Researcher: The target is a DUF402 domain-containing protein from Exiguobacterium, with this sequence: MAKRKYANRRDWERILKNRYAQERVQTEQFSGVVALFQIDEVRAPLYKKHKGEEFIVADAGFAWLQYFPDNEPFGVTVMINPEGEIVQWYIDLVDRIGEENGIPYMDDLLLDILVFPNGDIVKKDEDEFEEAAESGELTPEQVERGWREFEATLERIERGDFIYFDLAKGHYEQLKQKL

The starting minibinder is: QRRYRDLNSPEFLARWEEAREEYKAEKARRRRANPNFTSADASRFFREFFRQFMRDNGYDPADADADADDYYRR

Folding the sequences together gives this model.
């Protein structure tokens, strides 16, 4: 069930037109690649639901600002609406982060954390992760590491020690200049 | 180093496969015996099973983390 996700979202049939920029960053606060995926045209808007309310995460004018850290067990996708407002942070636990033909990718480890601007934290896909472990799709090492890093990441978020909430606006403005 | 190989050894992975088959049979039995068995109960049971499996094979999550970190830092 681990699926490779490329920073330029090259396999995403919903997206009809996009612009893409990336930059390798090496600062005291962050080391890795930051990639901006600007959505210009879609086949249909992508809706998600939170607390019984639908909201859009992908449509014309939305942007996905993606972090591929060198030294974290996760990738972070910041979903930004046409008005420039963050609608959610999507944190993917990863088996690995890599690069193919200059484009970053992440191999998803099936555990996700969603964080909303109002501070809501939602744990996603724990049942899918457990099913993959039960079926043998995940090795014991992947199961142990996945749960350990998932809990550690949640603890960082809950105690306010998650720099990715602070980085996004600056990098978004920076990457927009490169489109 | 040895702990990393133990987690990925063919012998350990074979034990994992066998244990998973036993777990599935026990889960099915519990579900049949308890009309109120929920998905939350199943999740709790799997987590208990997995942690016991790791302990039975000599792995402590704290020790595994230390060995993994040391290995990748060299």
């Amino acid at each position: 069930m681990a699926k490779r996700k490329y920073a330029n979202r090259r396999d995403w049939e919903r997206i009809l037109k996009n612009r893409y920029a990336q930059e390798r960053v090496q600062t005291e606060q962050f080391s890795g690649v930051v990639a901006l995926f600007q959505i210009d045209e879609v086949r249909a808007p992508l809706y998600k639901k939170h607390k019984g309310e639908e909201f859009i995460v992908a449509d014309a004018g939305f942007a996905w600002l993606q972090y591929f850290p060198d030294n974290e067990p996760f990738g972070v996708t910041v979903m930004i609406n046409p008005e420039g407002e963050i609608v959610q942070w999507y944190i993917d636990l990863v088996d690995r982060i890599g690069e193919e033909n200059g484009i970053p990718y992440m191999d998803d480890l099936l555990l996700d954390i969603l964080v909303f601007p109002n501070g809501d934290i939602v744990k996603k896909d724990e049942d899918e992760f457990e099913e993959a472990a039960e079926s043998g799709e995940l090795t014991p090492e992947q199961v142990e590491r996945g749960w350990r890093e998932f809990e550690a990441t949640l603890e960082r978020i809950e105690r306010g020690d998650f720099i990715y909430f602070d980085l996004a606006k600056g990098h978004y403005e920076q990457l927009k200049q490169k489109l | 180093q040895r702990r990393y190989r133990d987690l990925n050894s063919p012998e350990f992975l074979a034990r994992w496969e066998e244990a998973r088959e036993e777990y599935k049979a026990e889960k099915a039995r519990r579900r049949r015996a308890n009309p109120n068995f929920t998905s939350a109960d199943a999740s709790r049971f799997f987590r208990e099973f997995f942690r016991q499996f790791m302990r039975d094979n000599g792995y402590d999550p704290a020790d595994a983390d230390a060995d993994a970190d040391d290995y990748y830092r060299r």

Modeller: All structures and changes in binding discussed here are computed, and none has been confirmed by measurement.

Researcher: What does M54L do in the binder's third helix?

Modeller: Predicted affinity is lower. Leucine rests against target E144 just as methionine does, and binder R47 even adds a salt bridge to target E151, so the contacts don't explain the drop.

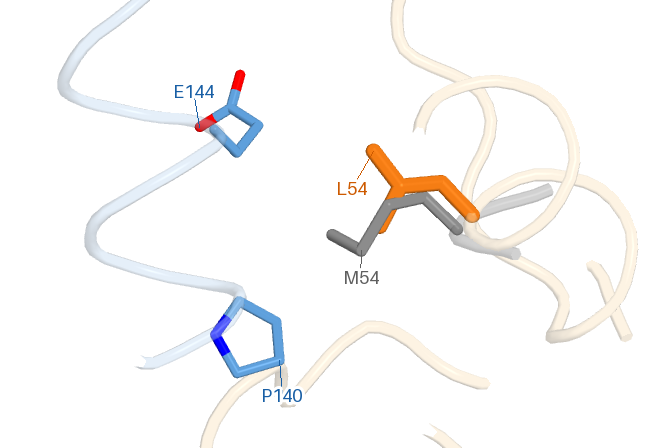
M54L beside target P140 and E144, with the old side chain gray, the new one orange and target residues blue. In every panel, a dashed line is a polar contact in that particular model; a bond that most other predictions lack is treated as absent in the text.

Researcher: And Y23H, in the binder's second helix?

Modeller: Predicted affinity is about the same. Histidine keeps tyrosine's contact with target E134 and adds a hydrogen bond to it, but the binder shifts and its M54 leaves target E144. These effects may cancel, and the starting design remains the baseline.

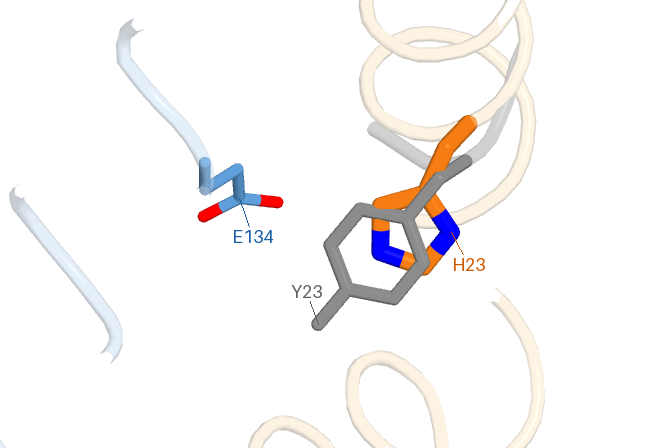
Y23H beside target E134.

Researcher: What about L13N with R47I?

Modeller: This candidate is far less likely to bind, by the model, which cannot place it reliably. In the baseline, L13 lies against target T139 and P140, while R47 forms salt bridges with target E126 and E130 and touches W147. Losing either the nonpolar leucine or the positive charge could be responsible.

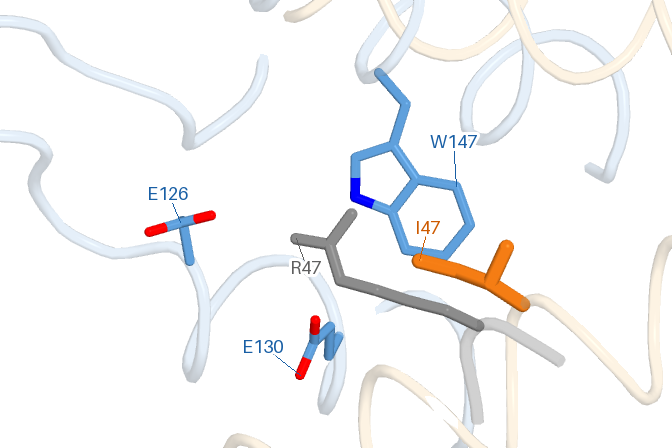
R47I overlaid on the earlier pose, with target E126, E130 and W147.

Researcher: Suppose only that arginine changes, as R47W?

Modeller: Predicted affinity is much lower, again without a dependable pose. Like isoleucine, tryptophan cannot pair with the target's glutamates, which suggests that a hydrophobic side chain here suits this design poorly.

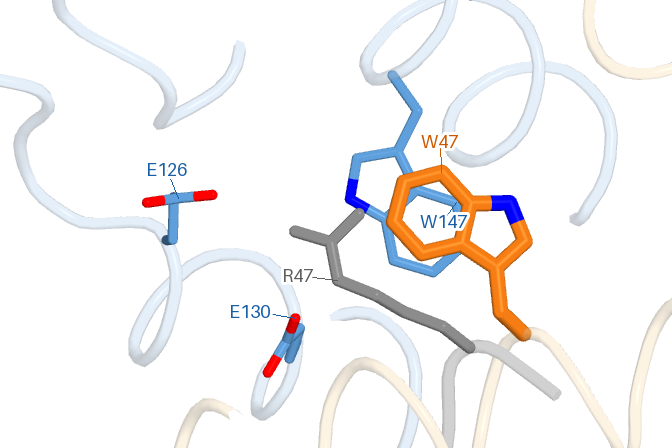
R47W overlaid on the earlier pose, with target E126, E130 and W147.

Researcher: How do N8R and S43H fare together?

Modeller: They lower predicted affinity. Binder position 8, in the first helix, only grazes target E141 with either side chain. In the third helix, histidine keeps serine's hydrogen bond to target E130 and adds one to D127. The added contact doesn't account for the decline, and neither replacement can be singled out.

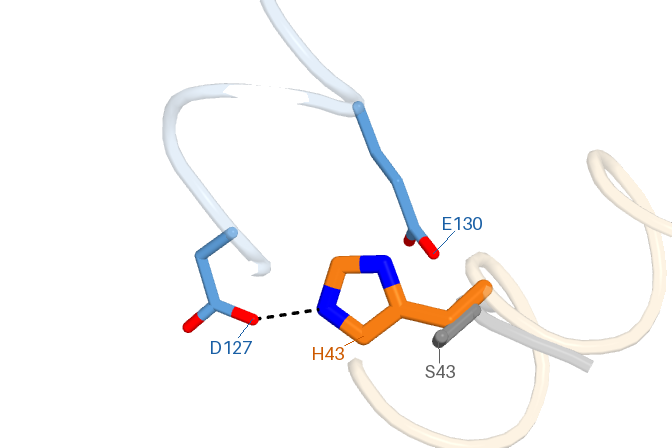
S43H beside target D127 and E130.

Researcher: What happens with K24L and S39K?

Modeller: Predicted affinity is higher, and this becomes the baseline. Binder position 24 just brushes target E134 before and after, and position 39 has no lasting contact, so the contacts offer no explanation. Leucine may steady the second helix, or the relocated positive charge may suit the acidic target surface.

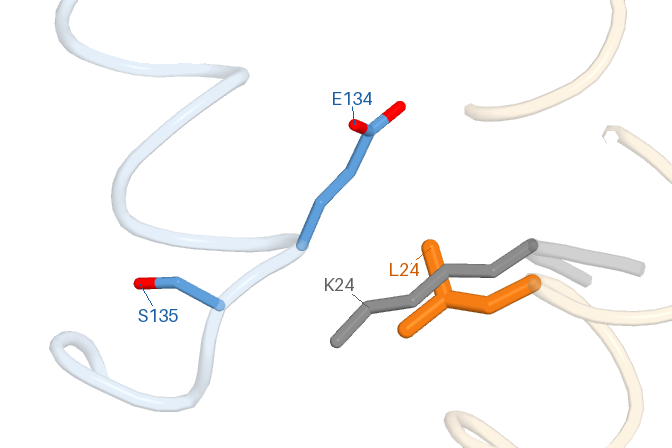
K24L near target E134 and S135.

Researcher: And the binder replacements E48Q and D67S?

Modeller: Predicted affinity is essentially unchanged, so neither is kept. Position 48 stays clear of the target, while S67, in the fourth helix, comes into faint contact with target K123, E126 and E151. The pose moves and binder A62 meets target R148, to no apparent benefit.

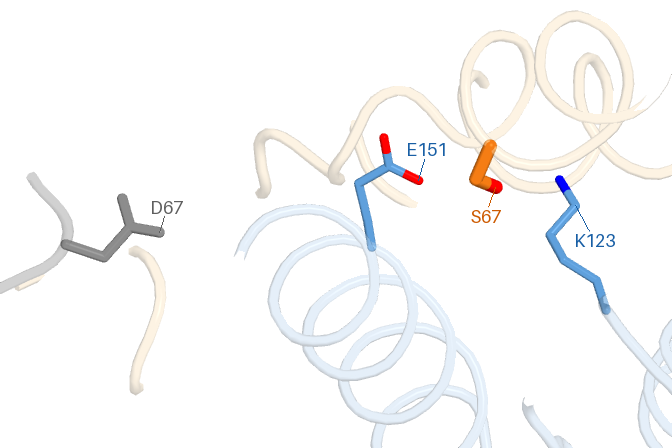
D67S near target K123 and E151, with the old binder overlaid on the new pose.

Researcher: What if Y23H and D67S are combined with D70A?

Modeller: The binder is more likely to bind, by the model, and all three enter the baseline. Histidine hydrogen-bonds to target E134, as tyrosine also does by this stage, and positions 67 and 70 hold no stable contact. The pose shifts, bringing binder L24 onto E134 and taking binder Y59 off target E144. Removing two aspartates may ease repulsion from the acidic target, but no replacement earns the credit alone.

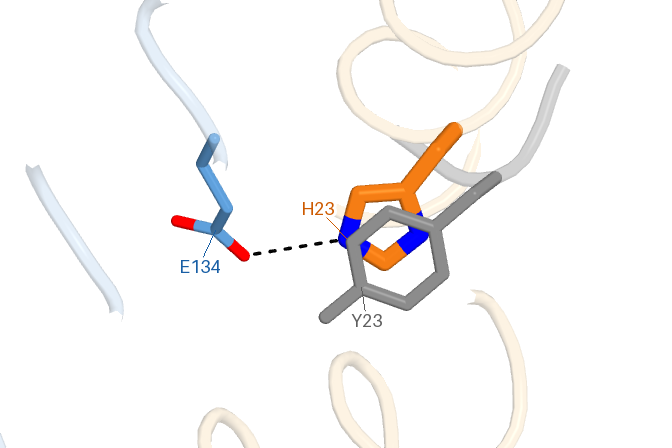
Y23H next to target E134.

Researcher: What does D65G do in the binder's fourth helix?

Modeller: It leaves predicted affinity about level and isn't kept. Neither side chain engages the target, although a change of pose brings binder A66 against target R148. Removing an acid is apparently not enough by itself.

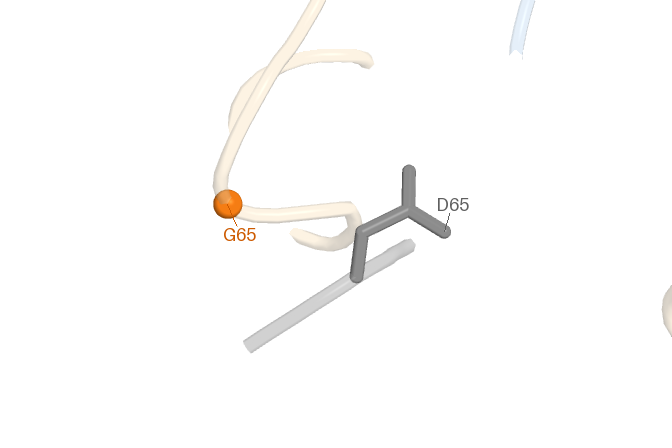
D65G, with the old binder overlaid on the new pose and no target residue close enough to draw.

Researcher: And W16E, in the second helix?

Modeller: Predicted affinity is far lower, and the model finds no convincing placement. The binder's tryptophan covers target P140, and aromatic rings sit well against proline. Glutamate probably fails because it removes that surface and brings negative charge toward an acidic region.

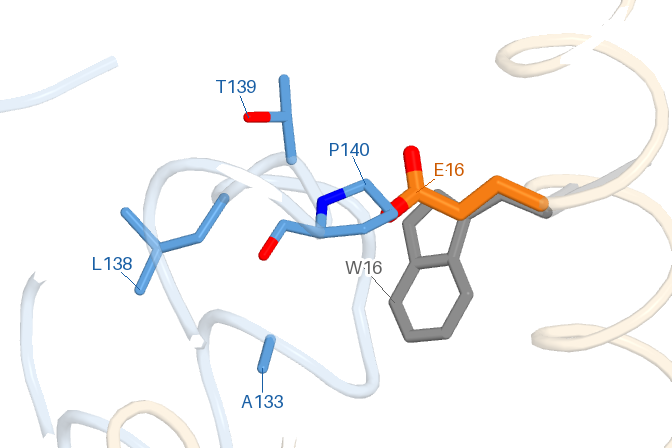
W16E overlaid on the earlier pose, with target A133, L138, T139 and P140.

Researcher: How about F12I, H23L and F50M together?

Modeller: There is little change in predicted affinity, so the baseline stands. Binder position 12 leaves target P140, position 23 loses its hydrogen bond to target E134, and position 50 keeps target P140, V143 and W147 but loses E144. In the shifted pose, binder N8 reaches target E141 and binder W16 reaches target A133, which may offset the losses.

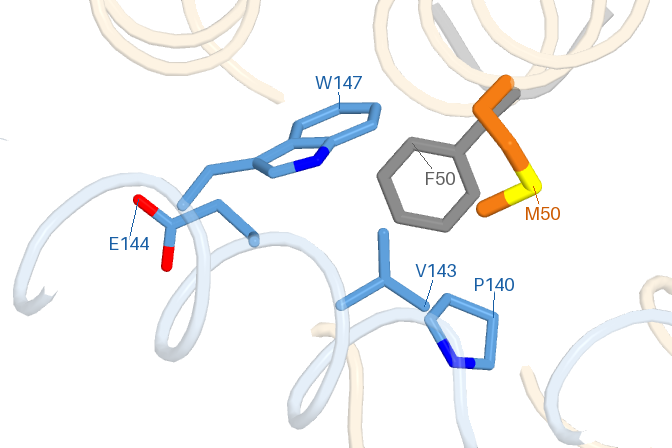
F50M among target P140, V143, E144 and W147.

Researcher: What about H23F alone?

Modeller: By the model, it is less likely to bind. Phenylalanine touches target E134 but cannot hydrogen-bond to it, and the binder moves, drawing its L24 off E134 and its R20 off target S135. The missing bond may matter, though leucine also lacks it and is tolerated alongside other replacements.

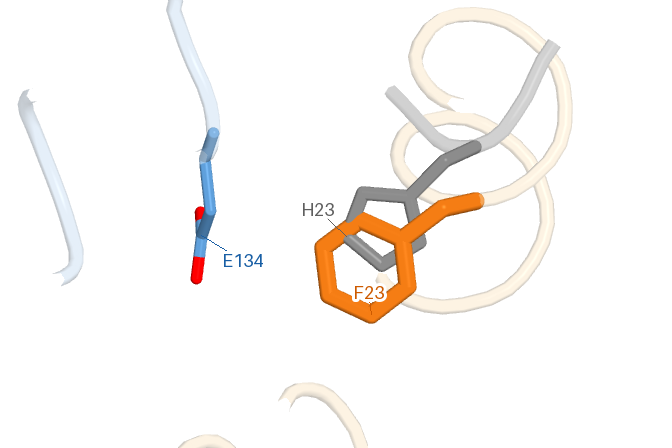
H23F beside target E134.

Researcher: And F50M paired with R73S?

Modeller: Predicted affinity comes out lower. Methionine keeps target P140 and V143 but loses phenylalanine's contacts with E144 and W147, while binder position 73 has no persistent contact either way. Poorer filling of this largely nonpolar patch is plausible, but F50M is neutral in the earlier combination, and the lost positive charge could contribute.

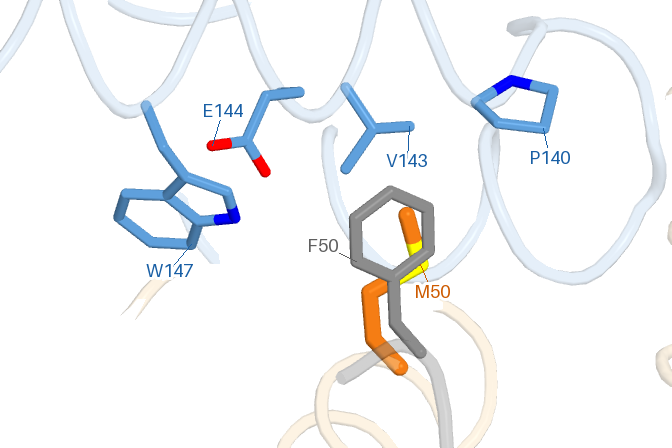
F50M with target P140, V143, E144 and W147.

Researcher: What does F12V do in the binder's second helix?

Modeller: Predicted affinity is much higher, making this the baseline. Valine only skims target P140, where phenylalanine sits firmly, and the binder resettles. Its W16 gains target A133 and a hydrogen bond to the backbone of L138, and its N8 meets target E141, while its R47 gives up target E130 and W147. The smaller side chain may let its neighbours seat better. Isoleucine accompanies a similar shift without a gain, but other replacements could mask one there.

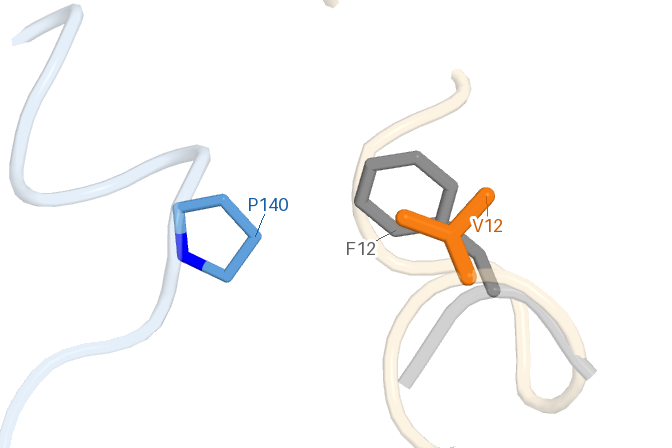
F12V beside target P140.

Researcher: What comes of N8Y with Y72F?

Modeller: This pair is much less likely to bind, by the model. Y8 adds a hydrogen bond to target E141. In the fourth helix, however, Y72 lies against target E126, E130 and W147 and hydrogen-bonds to E130, whereas phenylalanine retains only a glancing contact with W147. The missing hydroxyl is a reasonable suspect, though it isn't tested alone.

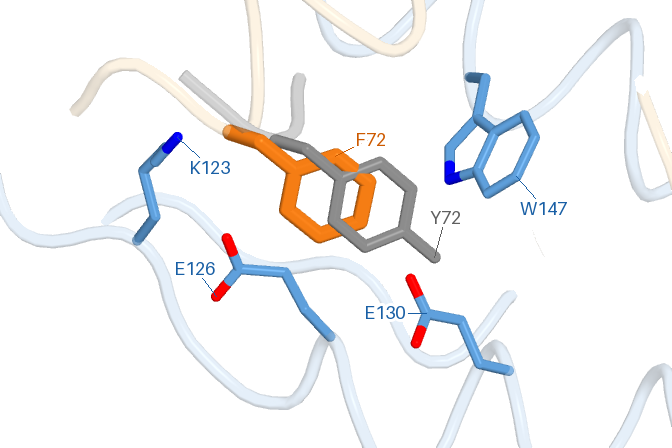
Y72F with target K123, E126, E130 and W147.

Researcher: And A70K, in the same helix?

Modeller: Predicted affinity is lower. Alanine now sits against target E151, but lysine makes no lasting contact despite its complementary charge. The pose shifts, and binder S67 and A68 leave target W147, even as binder R47 regains salt bridges. A long side chain seems to disturb the close fit of this helix.

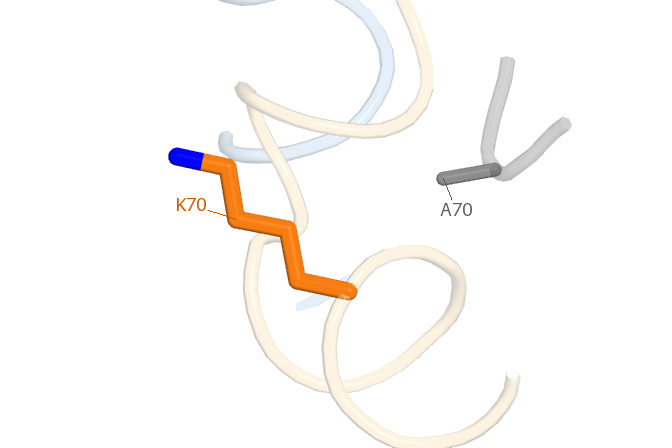
A70K, with the old binder overlaid on the new pose and no target residue close enough to draw.

Researcher: What about R20H, A68F and R74I?

Modeller: Together they make predicted affinity far lower. R20 hydrogen-bonds to the backbone of target E134 and S135, and histidine keeps only the bond to E134. Position 68 loses target W147, and the binder's terminal residue loses its salt bridges to target E151 and E158. Binder W16 also loses contacts as the pose moves, so the blame can't be apportioned.

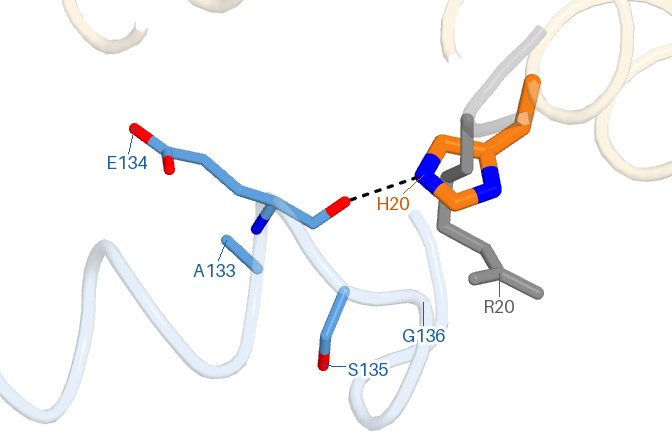
R20H with target A133, E134, S135 and G136.

Researcher: And K39Y, in the binder's third helix?

Modeller: The model makes it far less likely to bind, so it isn't kept. In this baseline, lysine forms a salt bridge with target D127. Tyrosine still touches that aspartate but cannot match its charge, which probably explains much of the loss.

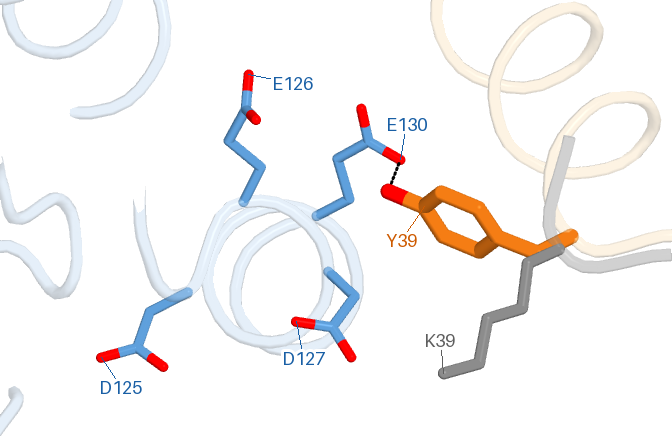
K39Y with target D125, E126, D127 and E130.

Researcher: Which design is best overall?

Modeller: The one carrying F12V, Y23H, K24L, S39K, D67S and D70A. Its predicted affinity is much higher than the starting design's, and its interface is modelled with confidence. Its sequence is: QRRYRDLNSPEVLARWEEAREEHLAEKARRRRANPNFTKADASRFFREFFRQFMRDNGYDPADADASADAYYRR

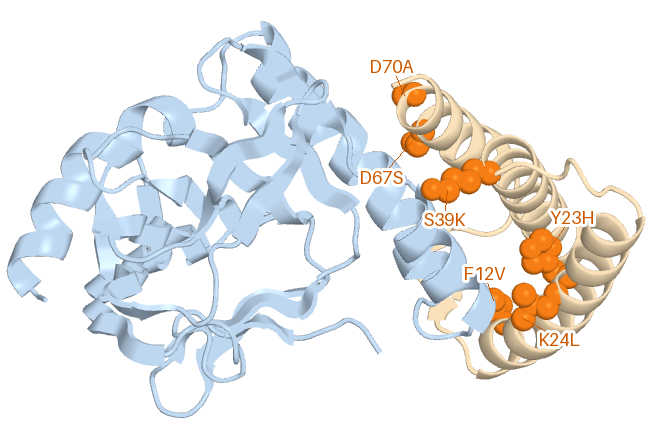
The final complex, with the target pale blue, the binder pale orange and side chains that differ from the start as orange spheres.

Researcher: What does this target want from a binder?

Modeller: The predictions favor aromatic cover for its nonpolar patches. Binder W16, F50 and F53 surround target P140, while binder F46, F50, Y71 and Y72 meet target W147. They also favor positive charges and hydrogen-bond donors facing its acids: binder K39 at target D127, S43 and Y72 at E130, H23 and K27 at E134, and R74 at E151 and E158. Binder R20 supplies the reach to bond with the target's backbone.

Small side chains are favored at binder positions 12 and 70, and probably 68. The predictions argue against an acid at position 16, an aromatic in place of K39, and hydrophobic residues in place of R47, though that last evidence comes from the starting pose. They also caution against adding bulk or charge simply to gain a contact, since a replacement can reseat the whole binder.